Antibody Fv mutations against a Puniceicoccales pyridoxamine 5'-phosphate oxidase family protein

The site on this Puniceicoccales pyridoxamine 5'-phosphate oxidase family protein mixes charged and nonpolar side chains across a helix, adjacent strands and loops. A binder has to cover the greasy parts without stripping water from charges it cannot compensate.

Target sequence: MSKLSEEVLTAVEKTIPMGVATADVQGRPNLVYVSLIKAIDSDTLVVGDCAFSKTKANLAENPVMSALVMNPDTKRAFQIKCRAEEVTEGERFESVAAWAQSLWPNVPLRAAYYLHVEEVFAGAERIA

Starting Fv: VH: QVQLQQPGSELVRPGASVKLSCKASGYYLVLEFIHWVKQRPGQGLEWIGNILLGDGKTNYNEKFKRKATLTVDTSSNTAYMELSSLTSEDSAVYFCTVIVGFYWGQGTSVTVSS VL: DVVMTQTPLSLPVSLGDQASISCRSSQSVVNLNGKTYLHWYLQKPGQSPKLLIYKVSNRLSGVPDRFSGSGSGTDFTLKISRVEAEDLGVYFCSQTLNLPFTFGGGTKLEIK

The predicted pose of the binder on its target:
Amino acid sequence: MSKLSEEVLTAVEKTIPMGVATADVQGRPNLVYVSLIKAIDSDTLVVGDCAFSKTKANLAENPVMSALVMNPDTKRAFQIKCRAEEVTEGERFESVAAWAQSLWPNVPLRAAYYLHVEEVFAGAERIA
Amino acid sequence: QVQLQQPGSELVRPGASVKLSCKASGYYLVLEFIHWVKQRPGQGLEWIGNILLGDGKTNYNEKFKRKATLTVDTSSNTAYMELSSLTSEDSAVYFCTVIVGFYWGQGTSVTVSS
Amino acid sequence: DVVMTQTPLSLPVSLGDQASISCRSSQSVVNLNGKTYLHWYLQKPGQSPKLLIYKVSNRLSGVPDRFSGSGSGTDFTLKISRVEAEDLGVYFCSQTLNLPFTFGGGTKLEIK
């Protein structure tokens, strides 16, 4: 079953830069804007790490990320909760690196994070 | 992971155009650039250009910019290359490939006959 | 354009020999993170090219360990420690850092 509806996928596409949250294992949050982020199917996002600092530290010990998006056509906001998978080599890394380079040719990618969607919320309502 | 399907051959007249297809199947295709590579008989490989399946963004080798036009149909995950004003110099095998060459199509042999 | 120069053009060998193929780029193919975008392919007669090694030394899954890549800067080498019949064909290097992407002219590995 697809976690990301067409409405949510549109919100992901049109919310750039996107606010993403991580936390350490004590629950201390970190929130940053990211621009190198994209849905790659109905269950998965990717985010490129060119210059992460606290986000990278949090993901190393607590591999979860939440993204906040808004569909500008329907005016609805969604929270997308993901488990993050760090990829630093191989074909999956090279795919993200090529995509990132097409957008930012002078900023090489350090890591790719494949974000496996676990839950999607519209306000307080779980919709996937 | 990714499969690339190309037709085996095309026979075309000088001065005409041909539209070659490269159908991608697999996962994560919206990230994939489809690269087009030309190989004339007994010769090396030339990079023509690429196109991002997800949004159709292109990059062309300047040598081919007036010869090739790259498009995608995102609903079918199919990349196309149209070759125009065909001459005998365009007779070649044309490959599509992804990710530095992790996956290659079988190639389409284009023959331009007088 | 980055010119990729391969030597030799033809490399006759006996089965079991070591083979060494050189690729030189006309300019650096190293990105700002120090990653080098130099790759090696084998094309057997009638087939598509197949990636053997990417980014200088990373062997693709299923490629035998008798293949190794090395080099830095602008000078790169593909080595085959003991040539087998299945290794015969044309080897290409490529760079994928700078547009347009470019290939070496090829090295034909063939039996003496």

H: and L: mark the binder's heavy and light chains, target residues carry no prefix, and numbering is sequential along each chain. All structures and outcomes come from a predictive model's assessment of the interface, with nothing measured in an assay. Each mutant is built from and compared with the working design, the best so far.

1. H:F102→R replaces a CDR-H3 phenylalanine that rests against E91. The mutant scores far below the starting design. The model cannot place it with confidence, so no salt bridge can be assumed, although arginine complements glutamate in charge.

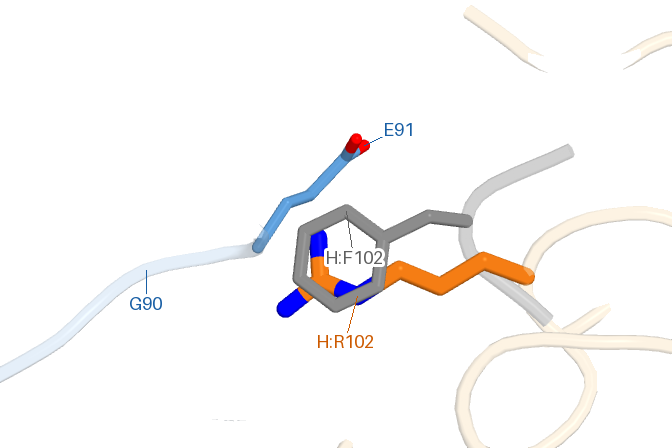
H:F102→R near G90 and E91, with the old side chain gray, the new one orange and target residues blue. Here and below, any dashes link polar atoms that lie close in one sampled model; the text goes by what most predictions agree on, which may be fewer bonds.

2. L:L32→Q puts an amide in CDR-L1, where leucine lies against P108. The calculation strongly disfavors it. No reliable pose emerges, but a polar group is plausibly a poorer partner for proline's nonpolar ring.

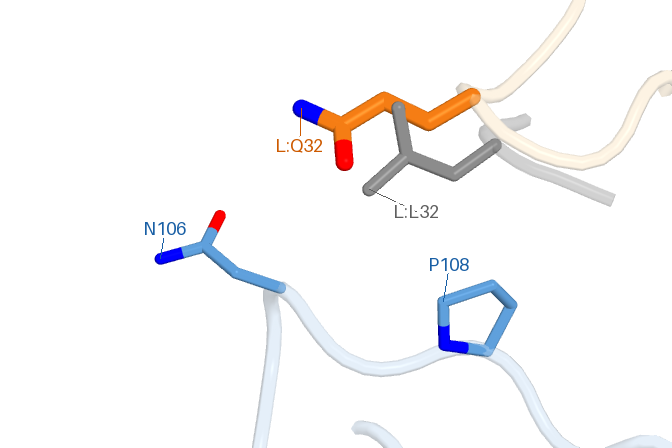
L:L32→Q near N106 and P108, with the mutant overlaid on the earlier design's pose.

3. L:L32→S gives the same neighbor of P108 a small hydroxyl side chain. Predicted binding is much weaker. The pose is again uncertain; both substitutions may give up useful hydrophobic surface.

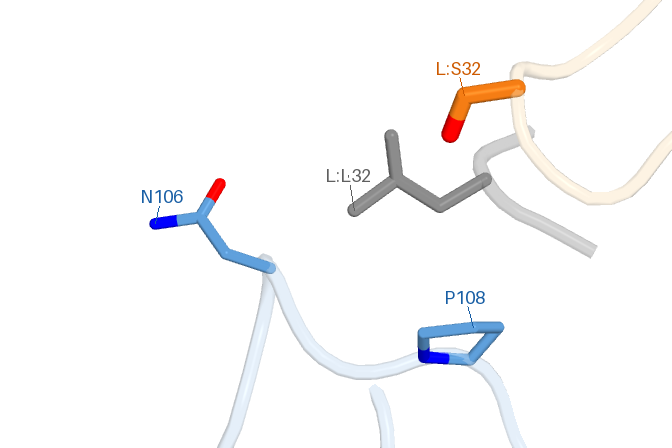
L:L32→S beside N106 and P108.

4. H:Y103→G removes a CDR-H3 tyrosine that leans on E91 and hydrogen-bonds to it. The modelled interaction gets stronger, and this becomes the working design. Glycine makes no lasting target contact, but H:F102 gains E94 and H:I99 shifts from E91 to A98. Meanwhile L:L32 leaves P108, and H:E32 approaches the like-charged E91. Removing the ring may let CDR-H3 settle against the helix well enough to outweigh these costs.

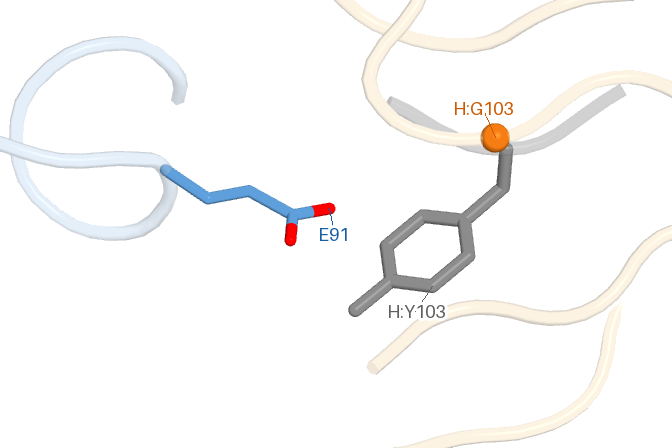
H:Y103→G beside E91.

5. H:F33→Y adds a hydroxyl to the CDR-H1 ring lying on A98 and S102. By the model, this mutant is far less likely to bind. Tyrosine only grazes S102, H:I99 loses A98, and H:K57 loses its hydrogen bond to the S102 backbone. The hydroxyl probably fits poorly here and disturbs neighboring contacts.

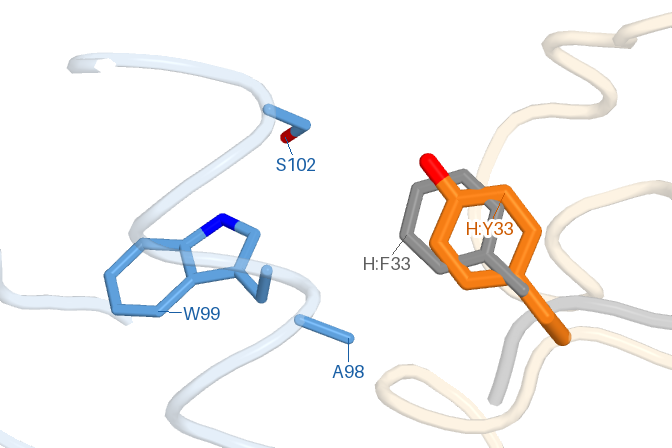
H:F33→Y with A98, W99 and S102.

6. H:F102→I exchanges the ring now touching E91 and E94 for a branched aliphatic group. It scores far below the working design. There is no dependable pose to interpret, though the result suggests that hydrophobicity alone is insufficient here.

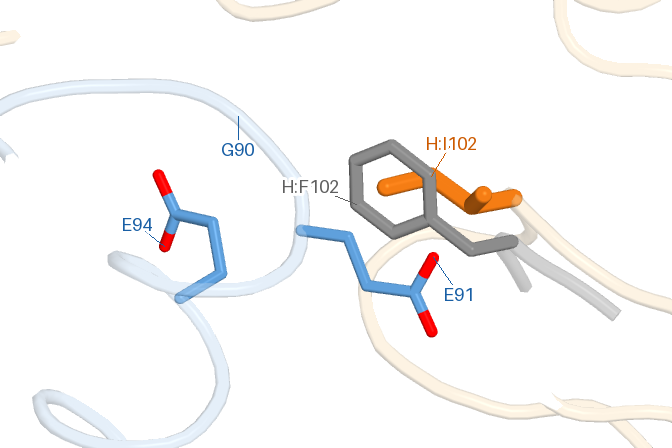
H:F102→I with G90, E91 and E94.

7. H:V30→P changes a CDR-H1 valine that contacts I40 on a target strand. The modelled interaction gets much weaker. Proline still meets I40, while H:L31 gains S95 and H:I99 loses A98. These modest shifts hardly explain so large a drop; proline's constrained backbone may distort the loop.

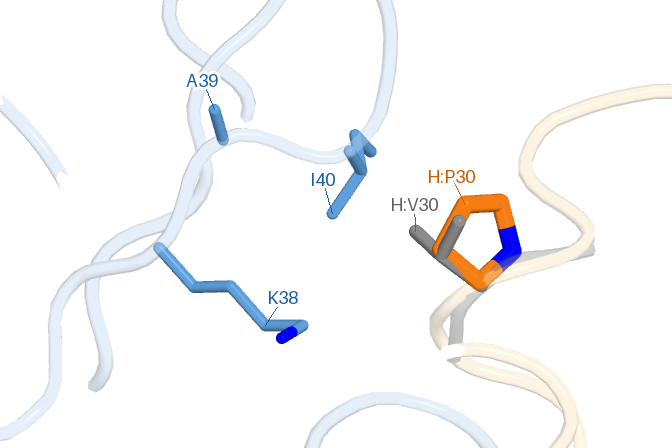
H:V30→P beside K38, A39 and I40.

8. H:I99→M substitutes a longer, unbranched chain for the CDR-H3 isoleucine against E94 and A98. The mutant is heavily disfavored by the calculation. Its placement is unresolved, so it is only a guess that isoleucine's stiffer shape helps seat the loop.

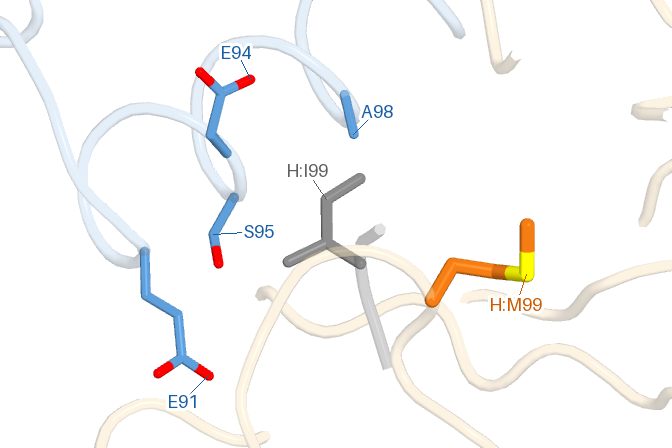
H:I99→M near E91, E94, S95 and A98, with the mutant superimposed on the earlier design's pose.

9. H:L31→I moves the branch point of a CDR-H1 side chain touching I40, V46 and W99. The mutant is predicted to bind much more tightly and becomes the working design, retaining H:Y103→G. Isoleucine keeps I40 and W99, gives up V46, and adds K38, S95 and V96. Elsewhere L:L32 regains P108, L:Y37 hydrogen-bonds to E94, and H:E32 no longer sits close to E91, although L:K55 loses its packing against E94. Since the two side chains are isomers, the likely cause is shape: a better fit between strand and helix that reseats the wider interface.

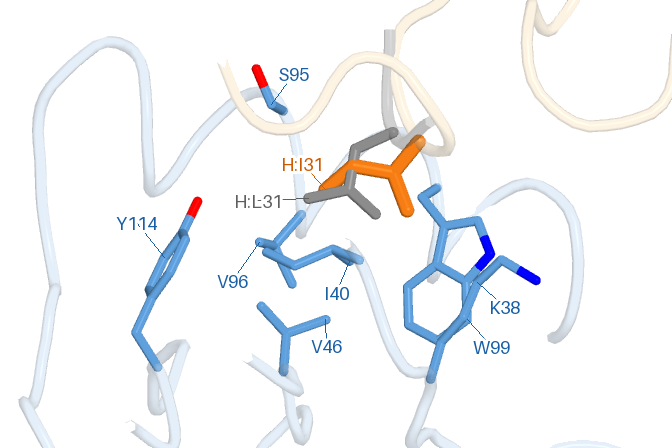
H:L31→I among K38, I40, V46, S95, V96, W99 and Y114.

10. H:L52→D introduces a carboxylate where a CDR-H2 leucine just brushes W99. Binding becomes far less likely, by the model. No trustworthy pose is found. Leucine may support the loop, or a charge may be costly beside the tryptophan.

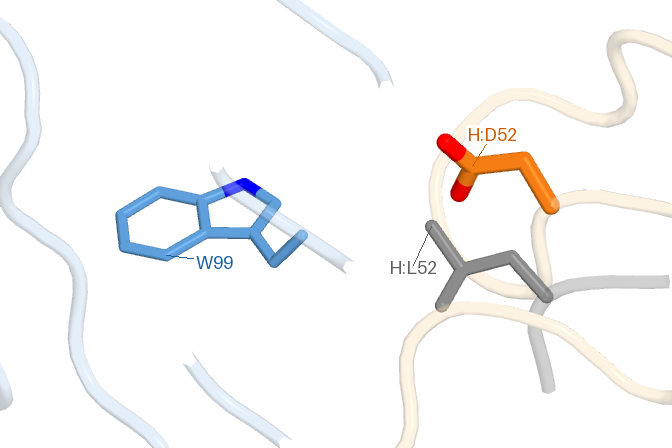
H:L52→D near W99.

11. L:Y37→F deletes the hydroxyl of the CDR-L1 tyrosine hydrogen-bonded to E94. This mutant scores below the working design. The remaining ring has only marginal contact with E94, which points to the missing hydrogen bond as the cause.

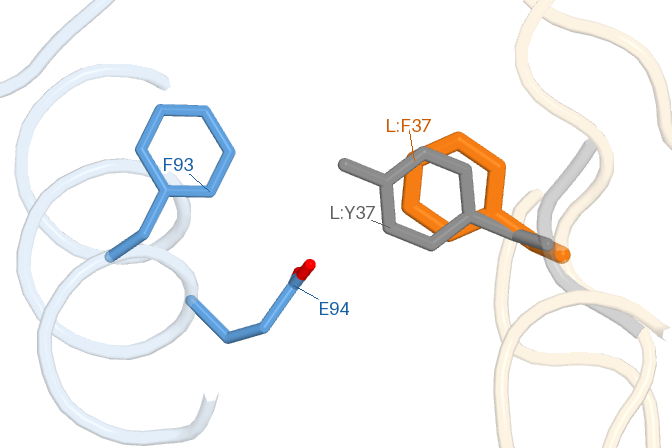
L:Y37→F beside F93 and E94.

12. H:K57→P replaces a CDR-H2 lysine that now only skims S102 and L103. The calculation disfavors the change. Proline has no persistent contact with the target. With so little direct contact lost, the cost may lie in loop geometry or in removing positive charge near an acidic site.

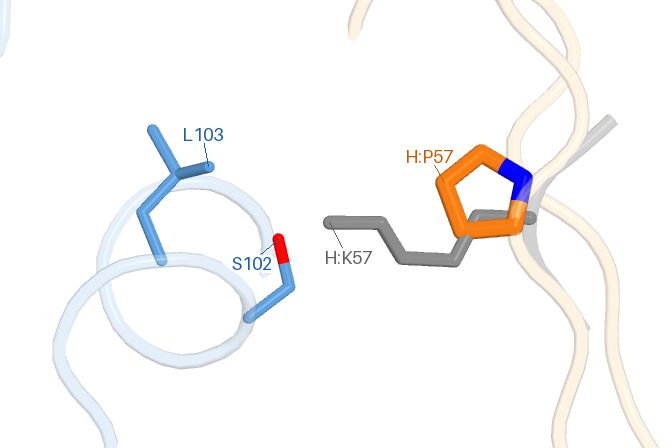
H:K57→P near S102 and L103.

13. L:L32→S returns in the current background, where leucine again lies on P108. The mutant is predicted to bind much more weakly. Serine does not hold any target contact, and the hydrogen bonds from L:N33 to the L109 backbone and from L:Y37 to E94 disappear, while L:K55 moves against E94. Leucine seems to position CDR-L1 for its neighbors' polar contacts.

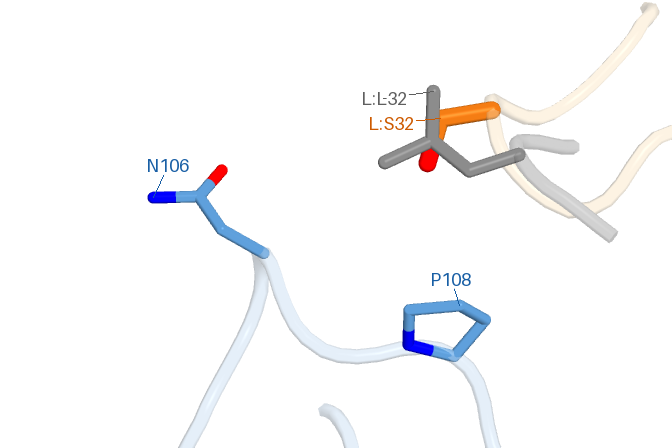
L:L32→S with N106 and P108.

14. H:F102→L puts leucine in place of the ring covering E91 and E94. The modelled interaction weakens sharply. Leucine scarcely reaches E91, H:I99 loses E94 and H:Y28 loses D41, though H:V100 and L:K55 close in on E94. A flat ring probably covers the glutamates' methylene groups better than either aliphatic replacement.

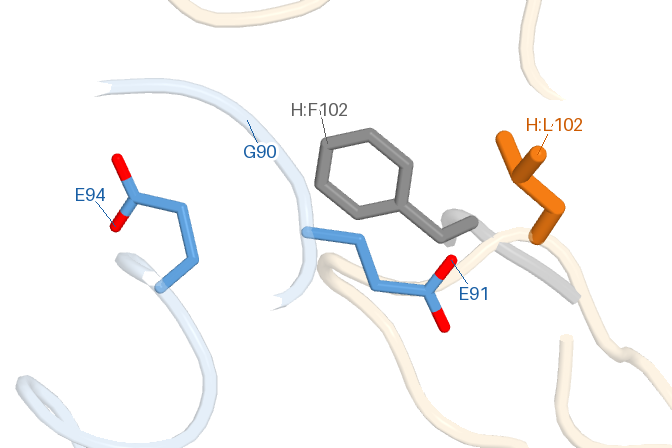
H:F102→L beside G90, E91 and E94.

15. L:N33→T alters a CDR-L1 asparagine that sits against P108 and hydrogen-bonds to the backbone of P108 and L109. The mutant scores about level with the working design and is not carried forward. Threonine keeps the P108 packing without the hydrogen bonds, suggesting that those bonds add little net benefit over bonds to water.

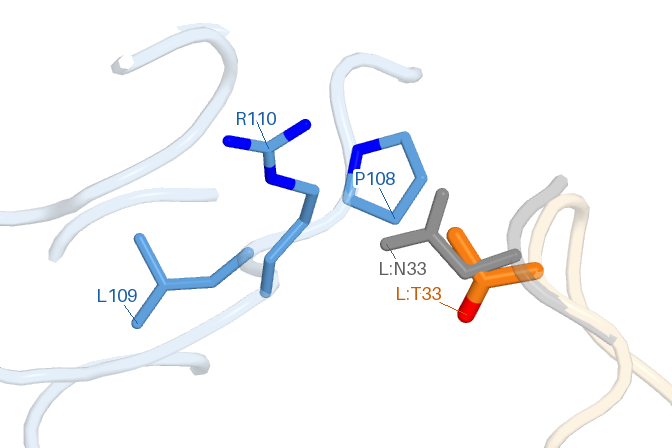
L:N33→T with P108, L109 and R110.

16. L:Y37→W swaps the phenol bonded to E94 for a larger indole. It is strongly disfavored by the calculation. Tryptophan loses that bond and merely grazes Q101. L:Y54 and L:K55 settle onto E94 and L:N33 trades its backbone bond with L109 for one with N106, while L:L32 leaves P108 and H:F33 leaves A98. Extra bulk likely compounds the hydroxyl loss seen with phenylalanine.

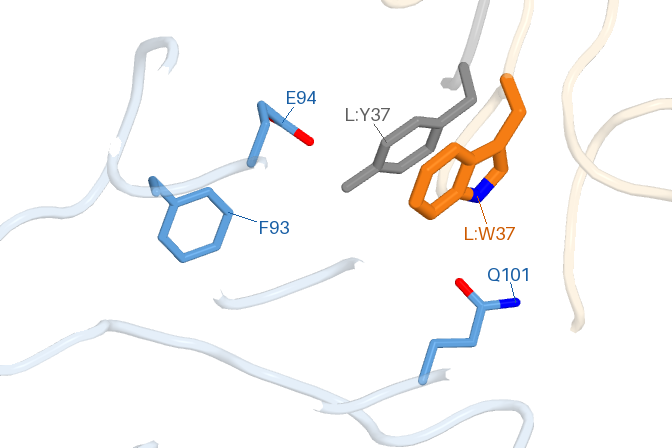
L:Y37→W near F93, E94 and Q101.

17. H:F102→K places a flexible cation where the ring meets E91 and E94. The mutant scores far below the working design. Lysine makes only glancing contact with E91 and no salt bridge. L:K55 and L:L60 gain packing on E94 and E91, respectively, but H:I99 loses E94, L:L32 loses P108 and L:N33 loses its bond to L109. Across the replacements tried here, aromatic shape appears to matter more than opposite charge.

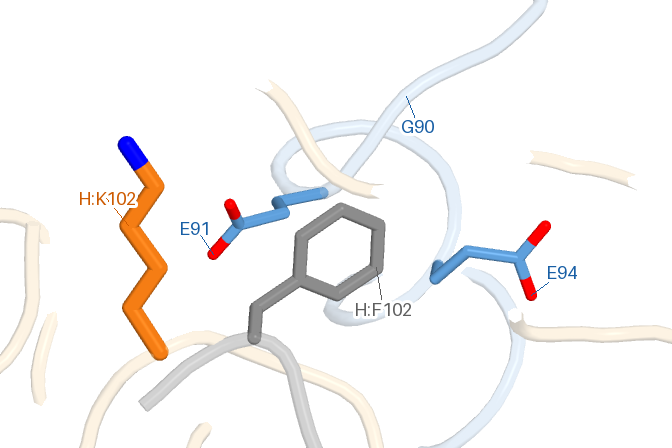
H:F102→K beside G90, E91 and E94.

The best design overall is mutant 9, carrying H:L31→I/H:Y103→G. It is predicted to bind much more tightly than the starting Fv, and its interface is modelled with confidence.

Final Fv: VH: QVQLQQPGSELVRPGASVKLSCKASGYYLVIEFIHWVKQRPGQGLEWIGNILLGDGKTNYNEKFKRKATLTVDTSSNTAYMELSSLTSEDSAVYFCTVIVGFGWGQGTSVTVSS VL: DVVMTQTPLSLPVSLGDQASISCRSSQSVVNLNGKTYLHWYLQKPGQSPKLLIYKVSNRLSGVPDRFSGSGSGTDFTLKISRVEAEDLGVYFCSQTLNLPFTFGGGTKLEIK

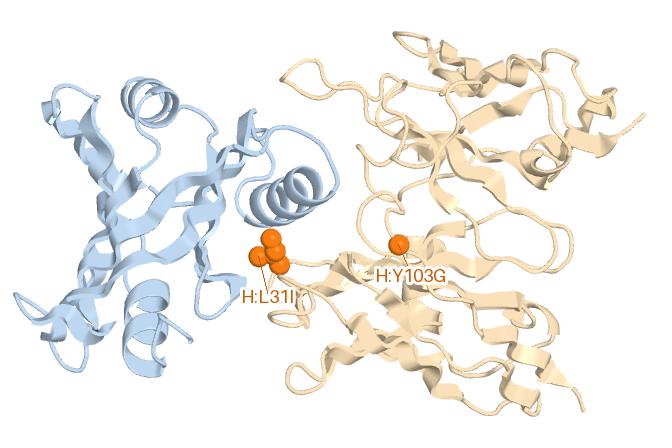
The final complex, with the target pale blue, the binder pale orange and H:L31→I/H:Y103→G marked by orange spheres.

The predictions favor closely fitted nonpolar side chains along this target's helix and adjoining strands. Isoleucine at H:31 spans I40 and W99, with H:Y28 and H:V30 also covering I40. Along the helix, the preferred residues are phenylalanine at H:33 against A98 and S102, isoleucine at H:99 against E94, S95 and A98, and phenylalanine at H:102 over E91 and E94. Next to that ring, glycine is favored over tyrosine at H:103. In the light chain, the model prefers leucine at L:32 on P108 and tyrosine at L:37 bonded to E94, which also forms a salt bridge with L:K55. L:33 accepts either asparagine or threonine.

The calculations argue against charged or aliphatic replacements at H:102, polar ones at L:32, and phenylalanine or tryptophan at L:37. They also disfavor an added hydroxyl at H:33, methionine at H:99, aspartate at H:52, and proline at H:30 or H:57.